# Mutating a minibinder against a GNAT family acetyltransferase

Target, a GNAT family acetyltransferase from Eubacteriales: MFFIKKMDETTAVKISTWKYEEPYSIYSMDGSVECIDEFMSGDYYSVIDEEGKIIGFYCFGKAAQVPAGNQHLVYKDNGYIDLGLGMRPDLCGKGMGEKFLSSGIQFAKAMYSTDKIRLTVADFNKRAIRLYEKSGFKRKLSFDRAKGTTVSKFHLMILE

Starting binder, 63 residues: MKTKQVIRSIKNENGDELVAFLELENGELTEKMRKQIKEILESRGFSSEDFEEFIKRVKKIIK

This is the structural model for those sequences.
């Protein structure tokens, strides 16, 4: 069982300190006020289990987009809700991904009254891409993000 | 054996909202699940009446 609620500050503070192991360390957060403020922006939801333990979070809309994609006009179709999700680092790779994704998809459909879901995933994250394809997401396009000396490839995927 | 996924919101009189995602095996809401749901709701400031109303809504979806 999962229970989903609007992000609160206590939970945002806890999540803002999460650190991921390689190769996912680029998803690690810095515990900053800016990080906490993002979680408190109104587009984030926390997820707990039947024991009250934090499982992860969902986010929607602009919060789930990669800004570099706007330079390529990849988000111009307003018929989709953008879904972002993050699972607690120690739960990653332990078979919980399908349930966590299914919960997020059904939550998005219920809360936004739509069957059209879009997500953006980094190319290196082959595990997440396989999970999304297994769940019916299809790759529609890709784009690059330049950040300092690093260039990262992203895939835009849709479920309908 | 079939697993049915159910999602339902729960609101209390204070305006707090919690959304439950349940996986019901063979369309059953087990006594263990009811107890776990009740404990989560009570810990989050929901009443016994909120719990009973939520269980009633879940049973409608099963049927």
């Amino acid at each position: 069982m999962f229970f989903i609620k609007k992000m609160d500050e206590t939970t945002a503070v806890k999540i803002s300190t999460w650190k991921y192991e390689e190769p996912y360390s680029i998803y690690s957060m810095d515990g900053s006020v800016e990080c906490i403020d993002e979680f408190m922006s109104g587009d984030y939801y926390s997820v707990i289990d039947e024991e009250g333990k934090i499982i992860g979070f969902y986010c929607f809309g602009k919060a789930a987009q990669v800004p570099a994609g706007n330079q390529h006009l990849v988000y111009k179709d307003n018929g989709y809700i953008d879904l972002g999700l993050g699972m607690r680092p120690d739960l990653c790779g332990k078979g919980m991904g399908e349930k966590f994704l299914s919960s997020g998809i059904q939550f998005a459909k219920a809360m936004y009254s739509t069957d059209k879901i879009r997500l953006t995933v980094a190319d290196f994250n082959k595990r997440a891409i396989r999970l999304y394809e297994k769940s019916g997401f299809k790759r529609k396009l890709s784009f690059d993000r330049a950040k300092g000396t690093t260039v990262s490839k992203f895939h835009l995927m849709i479920l309908e | 054996m079939k697993t049915k996924q159910v999602i339902r919101s729960i609101k209390n009189e204070n305006g707090d909202e919690l959304v439950a995602f349940l996986e019901l095996e063979n369309g059953e809401l087990t006594e263990k699940m009811r107890k776990q749901i009740k404990e989560i709701l009570e810990s989050r400031g929901f009443s016994s009446e909120d719990f009973e109303e939520f269980i009633k809504r879940v049973k409608k979806i099963i049927k």

The site combined the target's N-terminal strand with a helix bearing Lys99, Ser102, Ser103, Gln106 and Phe107. In the binder's second strand, Val19 and Phe21 made backbone hydrogen bonds with target Ile4 and Phe2. The binder's first strand reached the target helix, while its first helix lay against target Met1, Phe3 and Glu50.

Nothing here rests on a binding measurement: all structures and effects were predicted. Each variant was made from the incumbent, the best design up to that point, and compared with it.

## V19E

V19E ranked far lower than the starting design. Binder Val19 had paired with target Ile4 and rested against target Phe107, whereas the variant had no reliable docked structure. A carboxylate was probably costly to bury in this nonpolar spot.

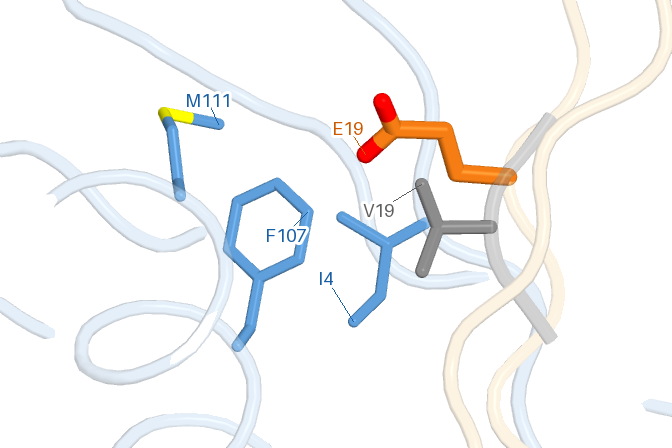
V19E near target Ile4, Phe107 and Met111, with the old side chain in gray, the new one in orange and target residues in blue. These views use one predicted model apiece and draw its polar contacts as dashes; the discussion ignores those that don't recur across predictions.

## F21L

Computed binding fell sharply with F21L. Binder Phe21 had lain against target Phe2, Lys99, Ser102 and Ser103. Leucine kept the backbone bond to target Phe2, but its side chain met only target Ser103 and Gln106. Hydrophobicity alone was apparently not enough, and shape seemed to matter too.

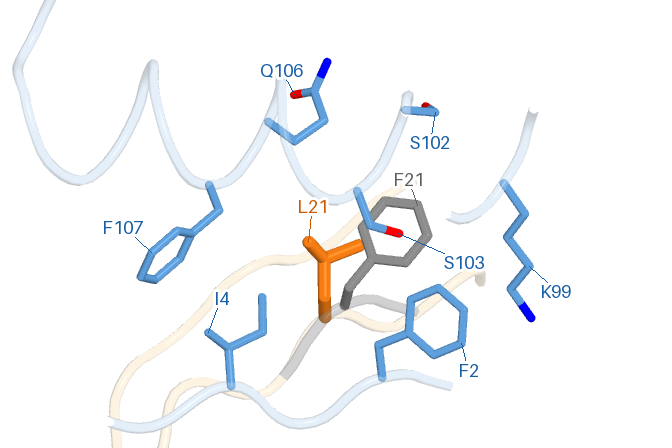
F21L among target Phe2, Lys99, Ser102, Ser103 and Gln106.

## F21D

F21D ranked lower, though the drop was milder than with leucine. Binder Asp21 preserved the strand pairing and hydrogen-bonded to target Ser103, but the ring's packing was gone, as was the bond from binder Gln5 to target Gln106. The new polar contact may have offered partial compensation.

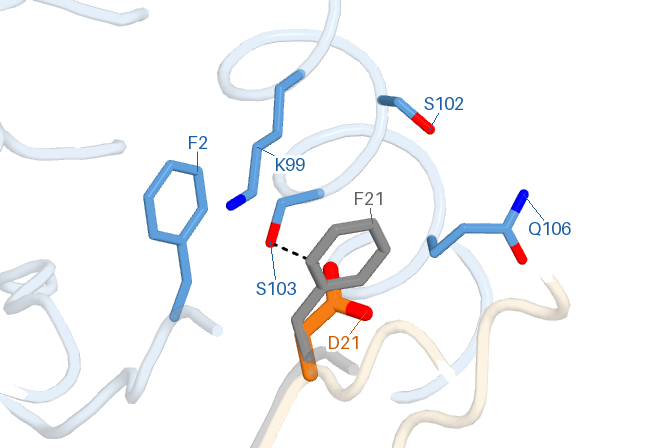
F21D with target Phe2, Lys99, Ser103 and Gln106.

## I7M + E17Q + L18A

With I7M + E17Q + L18A, computed binding went down. Binder Met7 added target Ser103 to isoleucine's contacts with Gln106 and Phe107, and binder residue 17 went from grazing target Lys5 to grazing Met111. Binder Ala18 lost leucine's hold on target Phe3 and Lys5. That loss may have outweighed the gains, which included new packing by binder Phe21 and Arg44, but the mutations could not be separated.

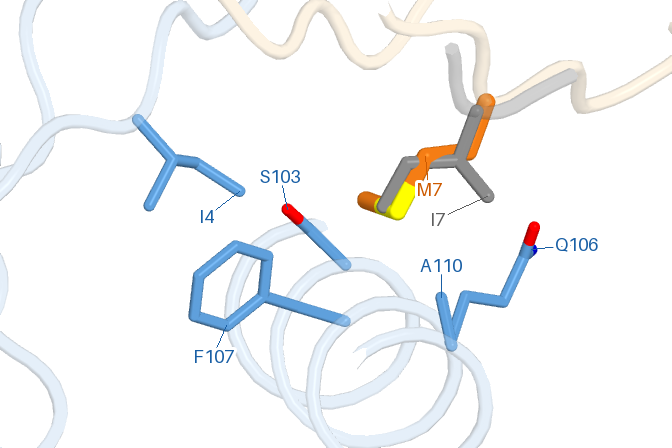
I7M beside target Ser103, Gln106 and Phe107.

## I37Y

I37Y dropped far down the ranking. Ile37, in the binder's first helix, had sat against target Met1, and with tyrosine the complex could not be modelled with confidence. The large ring may have crowded either the target's N terminus or the binder's own fold.

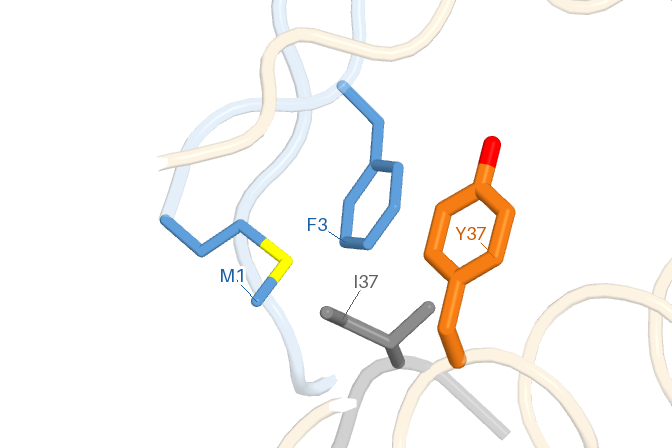
I37Y near target Met1 and Phe3.

## V19F + A20S + I37R

V19F + A20S + I37R also ranked much lower, and its placement on the target was uncertain. The original binder residues had touched target Phe107, Phe3 and Met1, respectively. Extra bulk at 19, a hydroxyl at 20 or a charge at 37 could each have disturbed these nonpolar contacts.

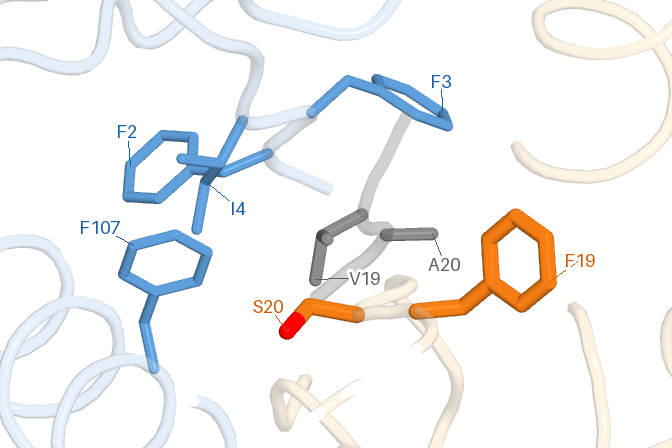
V19F and A20S, laid onto the earlier design's pose, with target Phe3, Ile4 and Phe107.

## R44N

Computed binding went up with R44N. Binder Arg44 had held a positive charge close to target Lys5, whereas neutral Asn44 hydrogen-bonded to that lysine. Exchanging a likely repulsion for a favorable contact plausibly explained the gain. This variant became the incumbent, and Asn44 was carried forward.

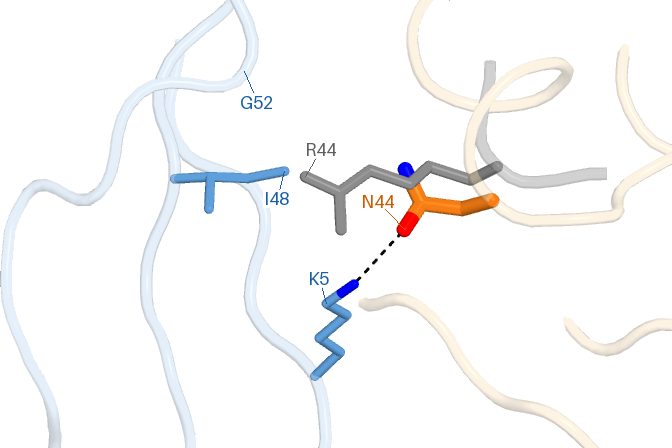
R44N with target Lys5, Ile48 and Gly52.

## E17V + V19L + Q36I

E17V + V19L + Q36I ranked far below the new incumbent. Binder Val17 remained marginal, and binder Ile36 touched target Met1 and Glu50 as glutamine had. Binder Leu19 kept its bond to target Ile4 and reached past Phe107 to Met111. Elsewhere, binder Phe21 gained target Gln106, and binder Leu18 lost target Lys5. These modest shifts did not explain so large a fall.

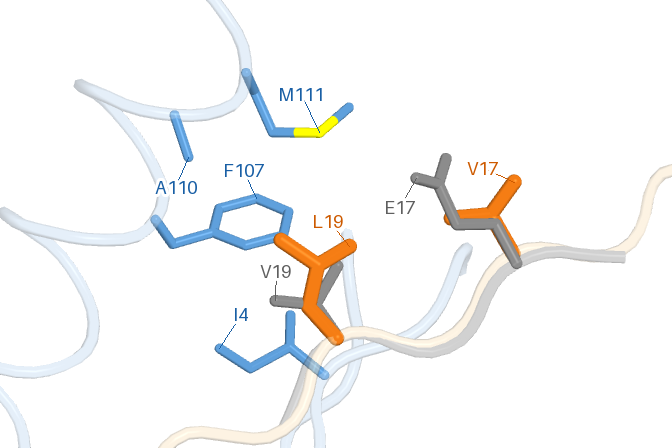
V19L and E17V near target Ile4, Phe107 and Met111.

## F21N

F21N brought a steep decline in computed binding. Binder Asn21 still paired with and touched target Phe2, and it hydrogen-bonded to target Ser103. However, the ring's packing against the target helix disappeared, and binder Leu18 lost target Lys5. As with aspartate, a bond to serine seemed a poor substitute, although the contacts left it unclear why asparagine cost more.

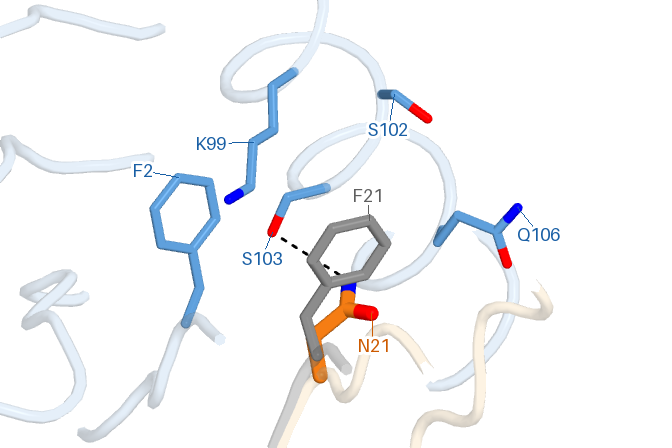
F21N among target Phe2, Lys99, Ser102 and Ser103.

## E17V

On its own, E17V left the ranking essentially unchanged, and it was not retained. Glutamate and valine at this binder position both merely brushed target Ile4 and Lys5. The fall seen with E17V + V19L + Q36I therefore probably came from one or both of the other mutations.

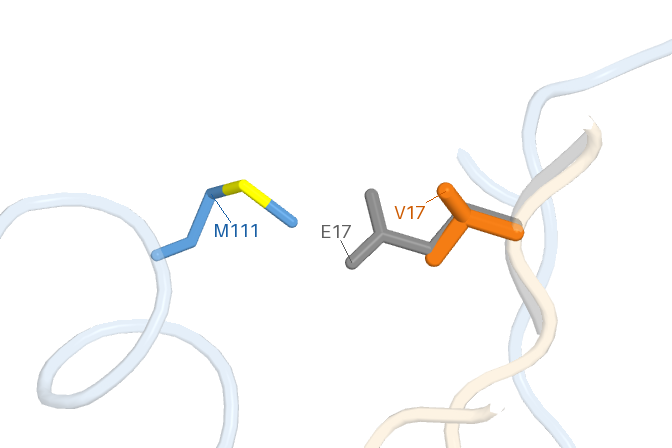
E17V near target Met111.

## L18F + A20T + F21T

Computed binding went far down with L18F + A20T + F21T, and no dependable binding mode emerged. Binder Leu18 and Ala20 had covered target Phe3 from one face of the strand, while binder Phe21 met the target helix from the other. Losing that ring was a plausible cause, but both faces had changed at once.

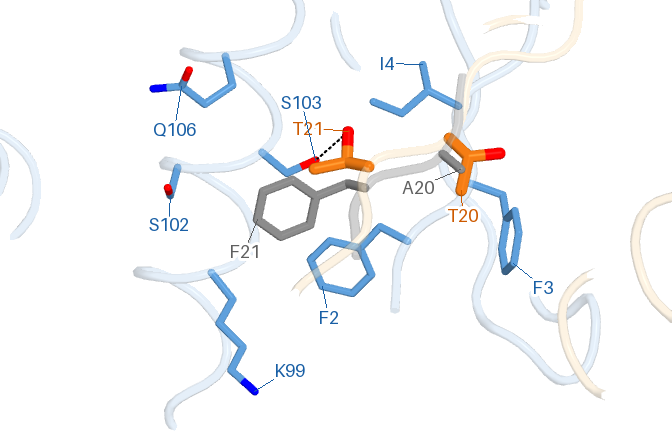
F21T and A20T with target Phe2, Phe3, Lys99 and Ser103.

## E17K + E23L + I37E

E17K + E23L + I37E ranked much lower, with no trustworthy model of the complex. Leucine could not replace the salt bridge from binder Glu23 to target Lys99. Glutamate put a charge where binder Ile37, in the incumbent, had touched both target Met1 and Phe3. Either seemed a likelier cause than the mutation at peripheral binder position 17.

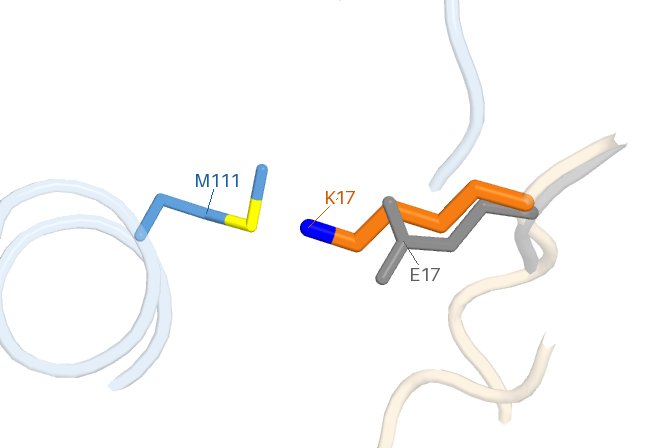
E17K, laid onto the earlier design's pose, near target Met111.

## L22M

Computed binding held about level with L22M, so the incumbent stayed. Binder Met22 lay against target Met1 just as leucine had, and binder Phe21 picked up target Gln106. The position apparently accepted either of these similarly sized nonpolar side chains.

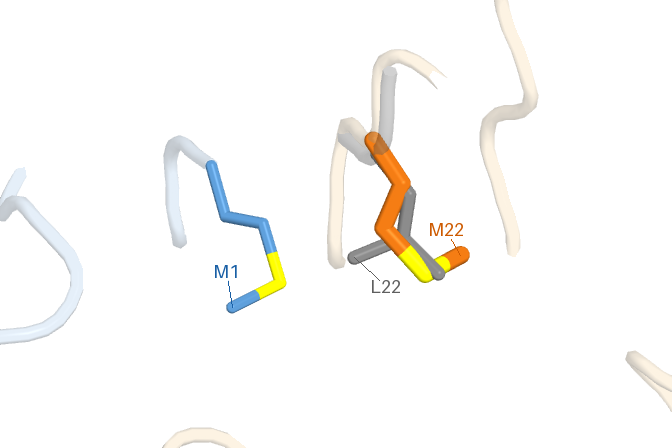
L22M beside target Met1.

## I7E + L18F + Q36R

The ranking fell a long way for I7E + L18F + Q36R, which could not be docked convincingly. Binder Ile7 had rested on target Gln106 and Phe107, probably a poor setting for a carboxylate. The mutations also enlarged binder residue 18 beside target Phe3 and put a positive charge where binder Gln36 had met target Met1 and Glu50. Any attraction to Glu50 did not rescue the combination.

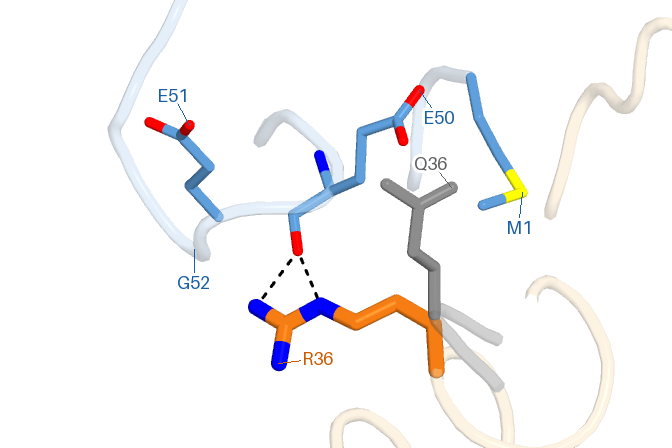
Q36R near target Met1, Glu50 and Glu51.

## L18Y + L22V + E23P

L18Y + L22V + E23P lowered computed binding greatly and left the binder's position unresolved. Tyrosine added bulk where binder Leu18 had met target Phe3 and Lys5, and valine shortened the side chain facing target Met1. Proline removed the salt bridge to target Lys99 and, lacking a backbone NH, may also have disrupted the binder's strand.

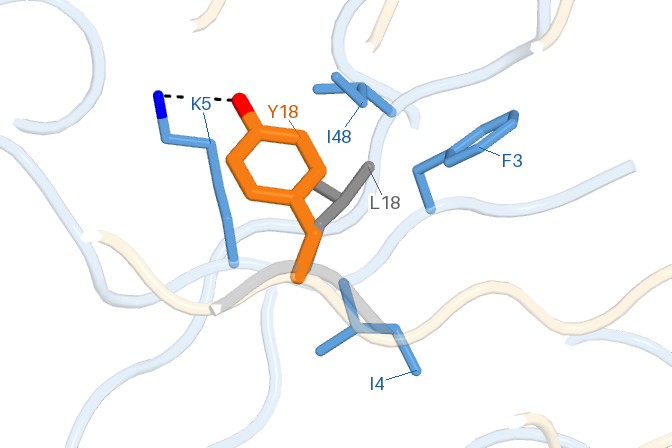
L18Y with target Phe3, Lys5 and Ile48.

## E17A + F21G + I40V

E17A + F21G + I40V placed far beneath the incumbent, again without a credible docked model. Binder Glu17 had contributed little, and valine only trimmed binder Ile40, which had touched target Phe3, Ile48 and Glu50. Suspicion fell mainly on glycine, which removed all side-chain packing at binder position 21 and tends to destabilize strands.

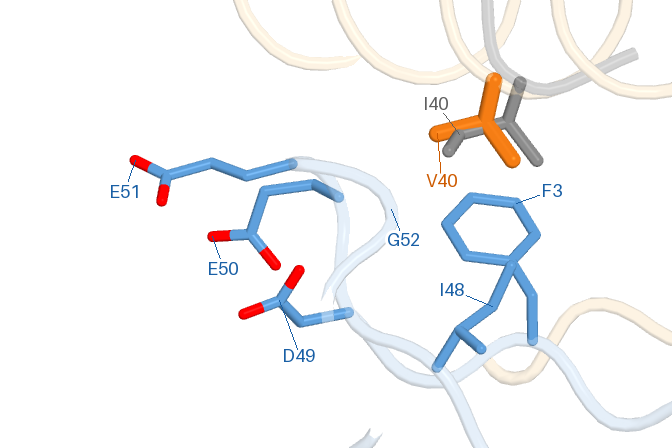
I40V near target Phe3, Ile48 and Glu50.

## M33F

Computed binding went down with M33F. Binder Phe33 still touched target Met1, but nearby binder Ile37 lost target Phe3. The rigid ring may have shifted the helix in a way that flexible methionine had not.

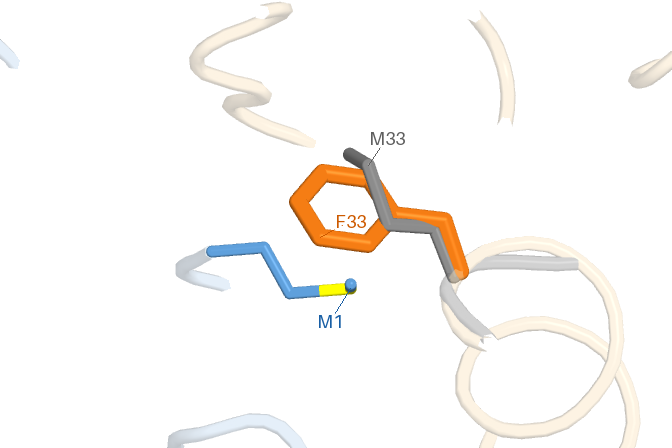
M33F beside target Met1.

## F21I + M33R + I37V

F21I + M33R + I37V ranked about even with the incumbent and was not carried forward. Binder Ile21 kept the backbone bond to target Phe2 and packed against target Ile4 and Ser103. Binder Arg33 still met target Met1, now joined there by binder Glu23, and binder Val37 retained target Met1 and Phe3. Binder Gln5, Ile7 and Leu18 lost target Ser102, Phe107 and Lys5, respectively.

An aromatic ring at binder position 21 was thus dispensable in this combination. Isoleucine's preference for strands and its contact with target Ile4 may have distinguished it from leucine, or the accompanying mutations may have compensated.

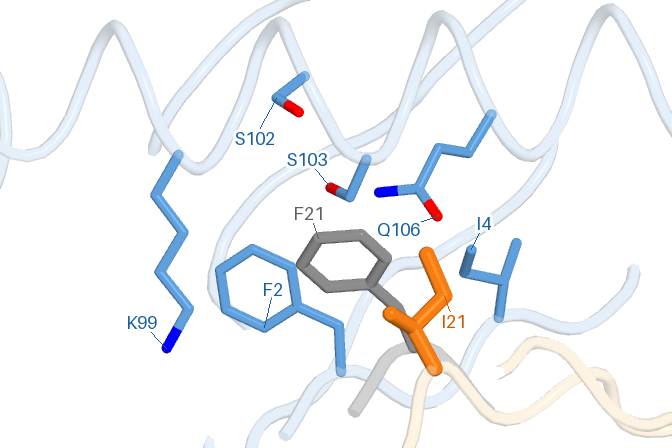
F21I among target Phe2, Ile4 and Ser103.

## V19A + A20I + I40V

V19A + A20I + I40V ranked higher and became the incumbent. Binder Ala19 preserved the backbone bond to target Ile4 and the contact with Phe107, while binder Ile20 set a larger nonpolar side chain against target Phe3. Binder Val40 kept target Phe3 and Glu50 but gave up Ile48, and binder Leu18 lost target Lys5.

Isoleucine may have covered the target's Phe3 ring more fully, with valine making room and alanine easing the fit on the strand's other face. No variant isolated any of these mutations, so the gain belonged to the set.

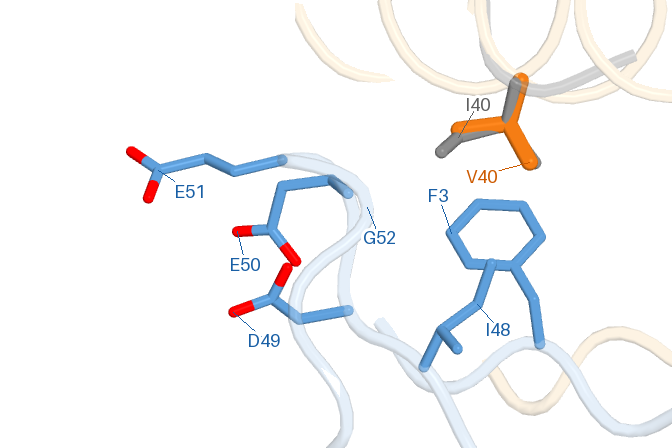
I40V with target Phe3, Ile48 and Glu50.

## The resulting design

The best design overall carried V19A + A20I + I40V + R44N. It ranked higher than the start, and its interface was predicted with confidence.

Final binder: MKTKQVIRSIKNENGDELAIFLELENGELTEKMRKQIKEVLESNGFSSEDFEEFIKRVKKIIK

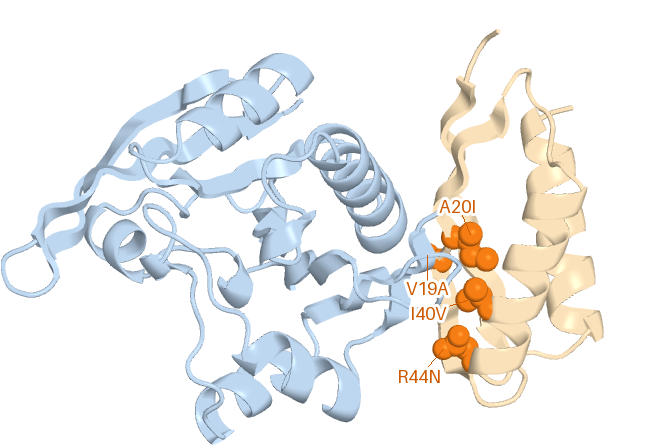
The whole final complex, with the target in pale blue, the binder in pale orange and side chains that differ from the start as orange spheres.

## What the predictions favored at this site

The predictions favored a binder strand paired through positions 19 and 21 with the backbone of target Ile4 and Phe2. Position 19 did best with a small nonpolar side chain against target Phe107, either valine or, in the final combination, alanine. Every variant with a larger or charged residue there ranked far lower. Position 21 favored phenylalanine against target Phe2, Lys99 and Ser103. Isoleucine was tolerated in one combination, but leucine, aspartate and asparagine each lowered computed binding.

Around target Met1 and Phe3, the favored surface was mostly aliphatic: binder Leu18, Ile20, leucine or methionine at 22, Met33, Ile37 and Val40. Aromatic rings at binder positions 33 and 37 were disfavored. Variants with a ring at 18 or a charge at 37 also ranked far lower, though those mutations were never tested alone.

At the rim, the predictions favored a neutral hydrogen-bonding residue at binder position 44, avoiding a positive charge beside target Lys5. The best design also kept binder Glu23 paired with target Lys99, Gln5 bonded to target Ser102 and Gln106, Ile7 against target Phe107, and Gln36 against target Met1 and Glu50, although their separate contributions were not established. Binder position 17 appeared to matter little.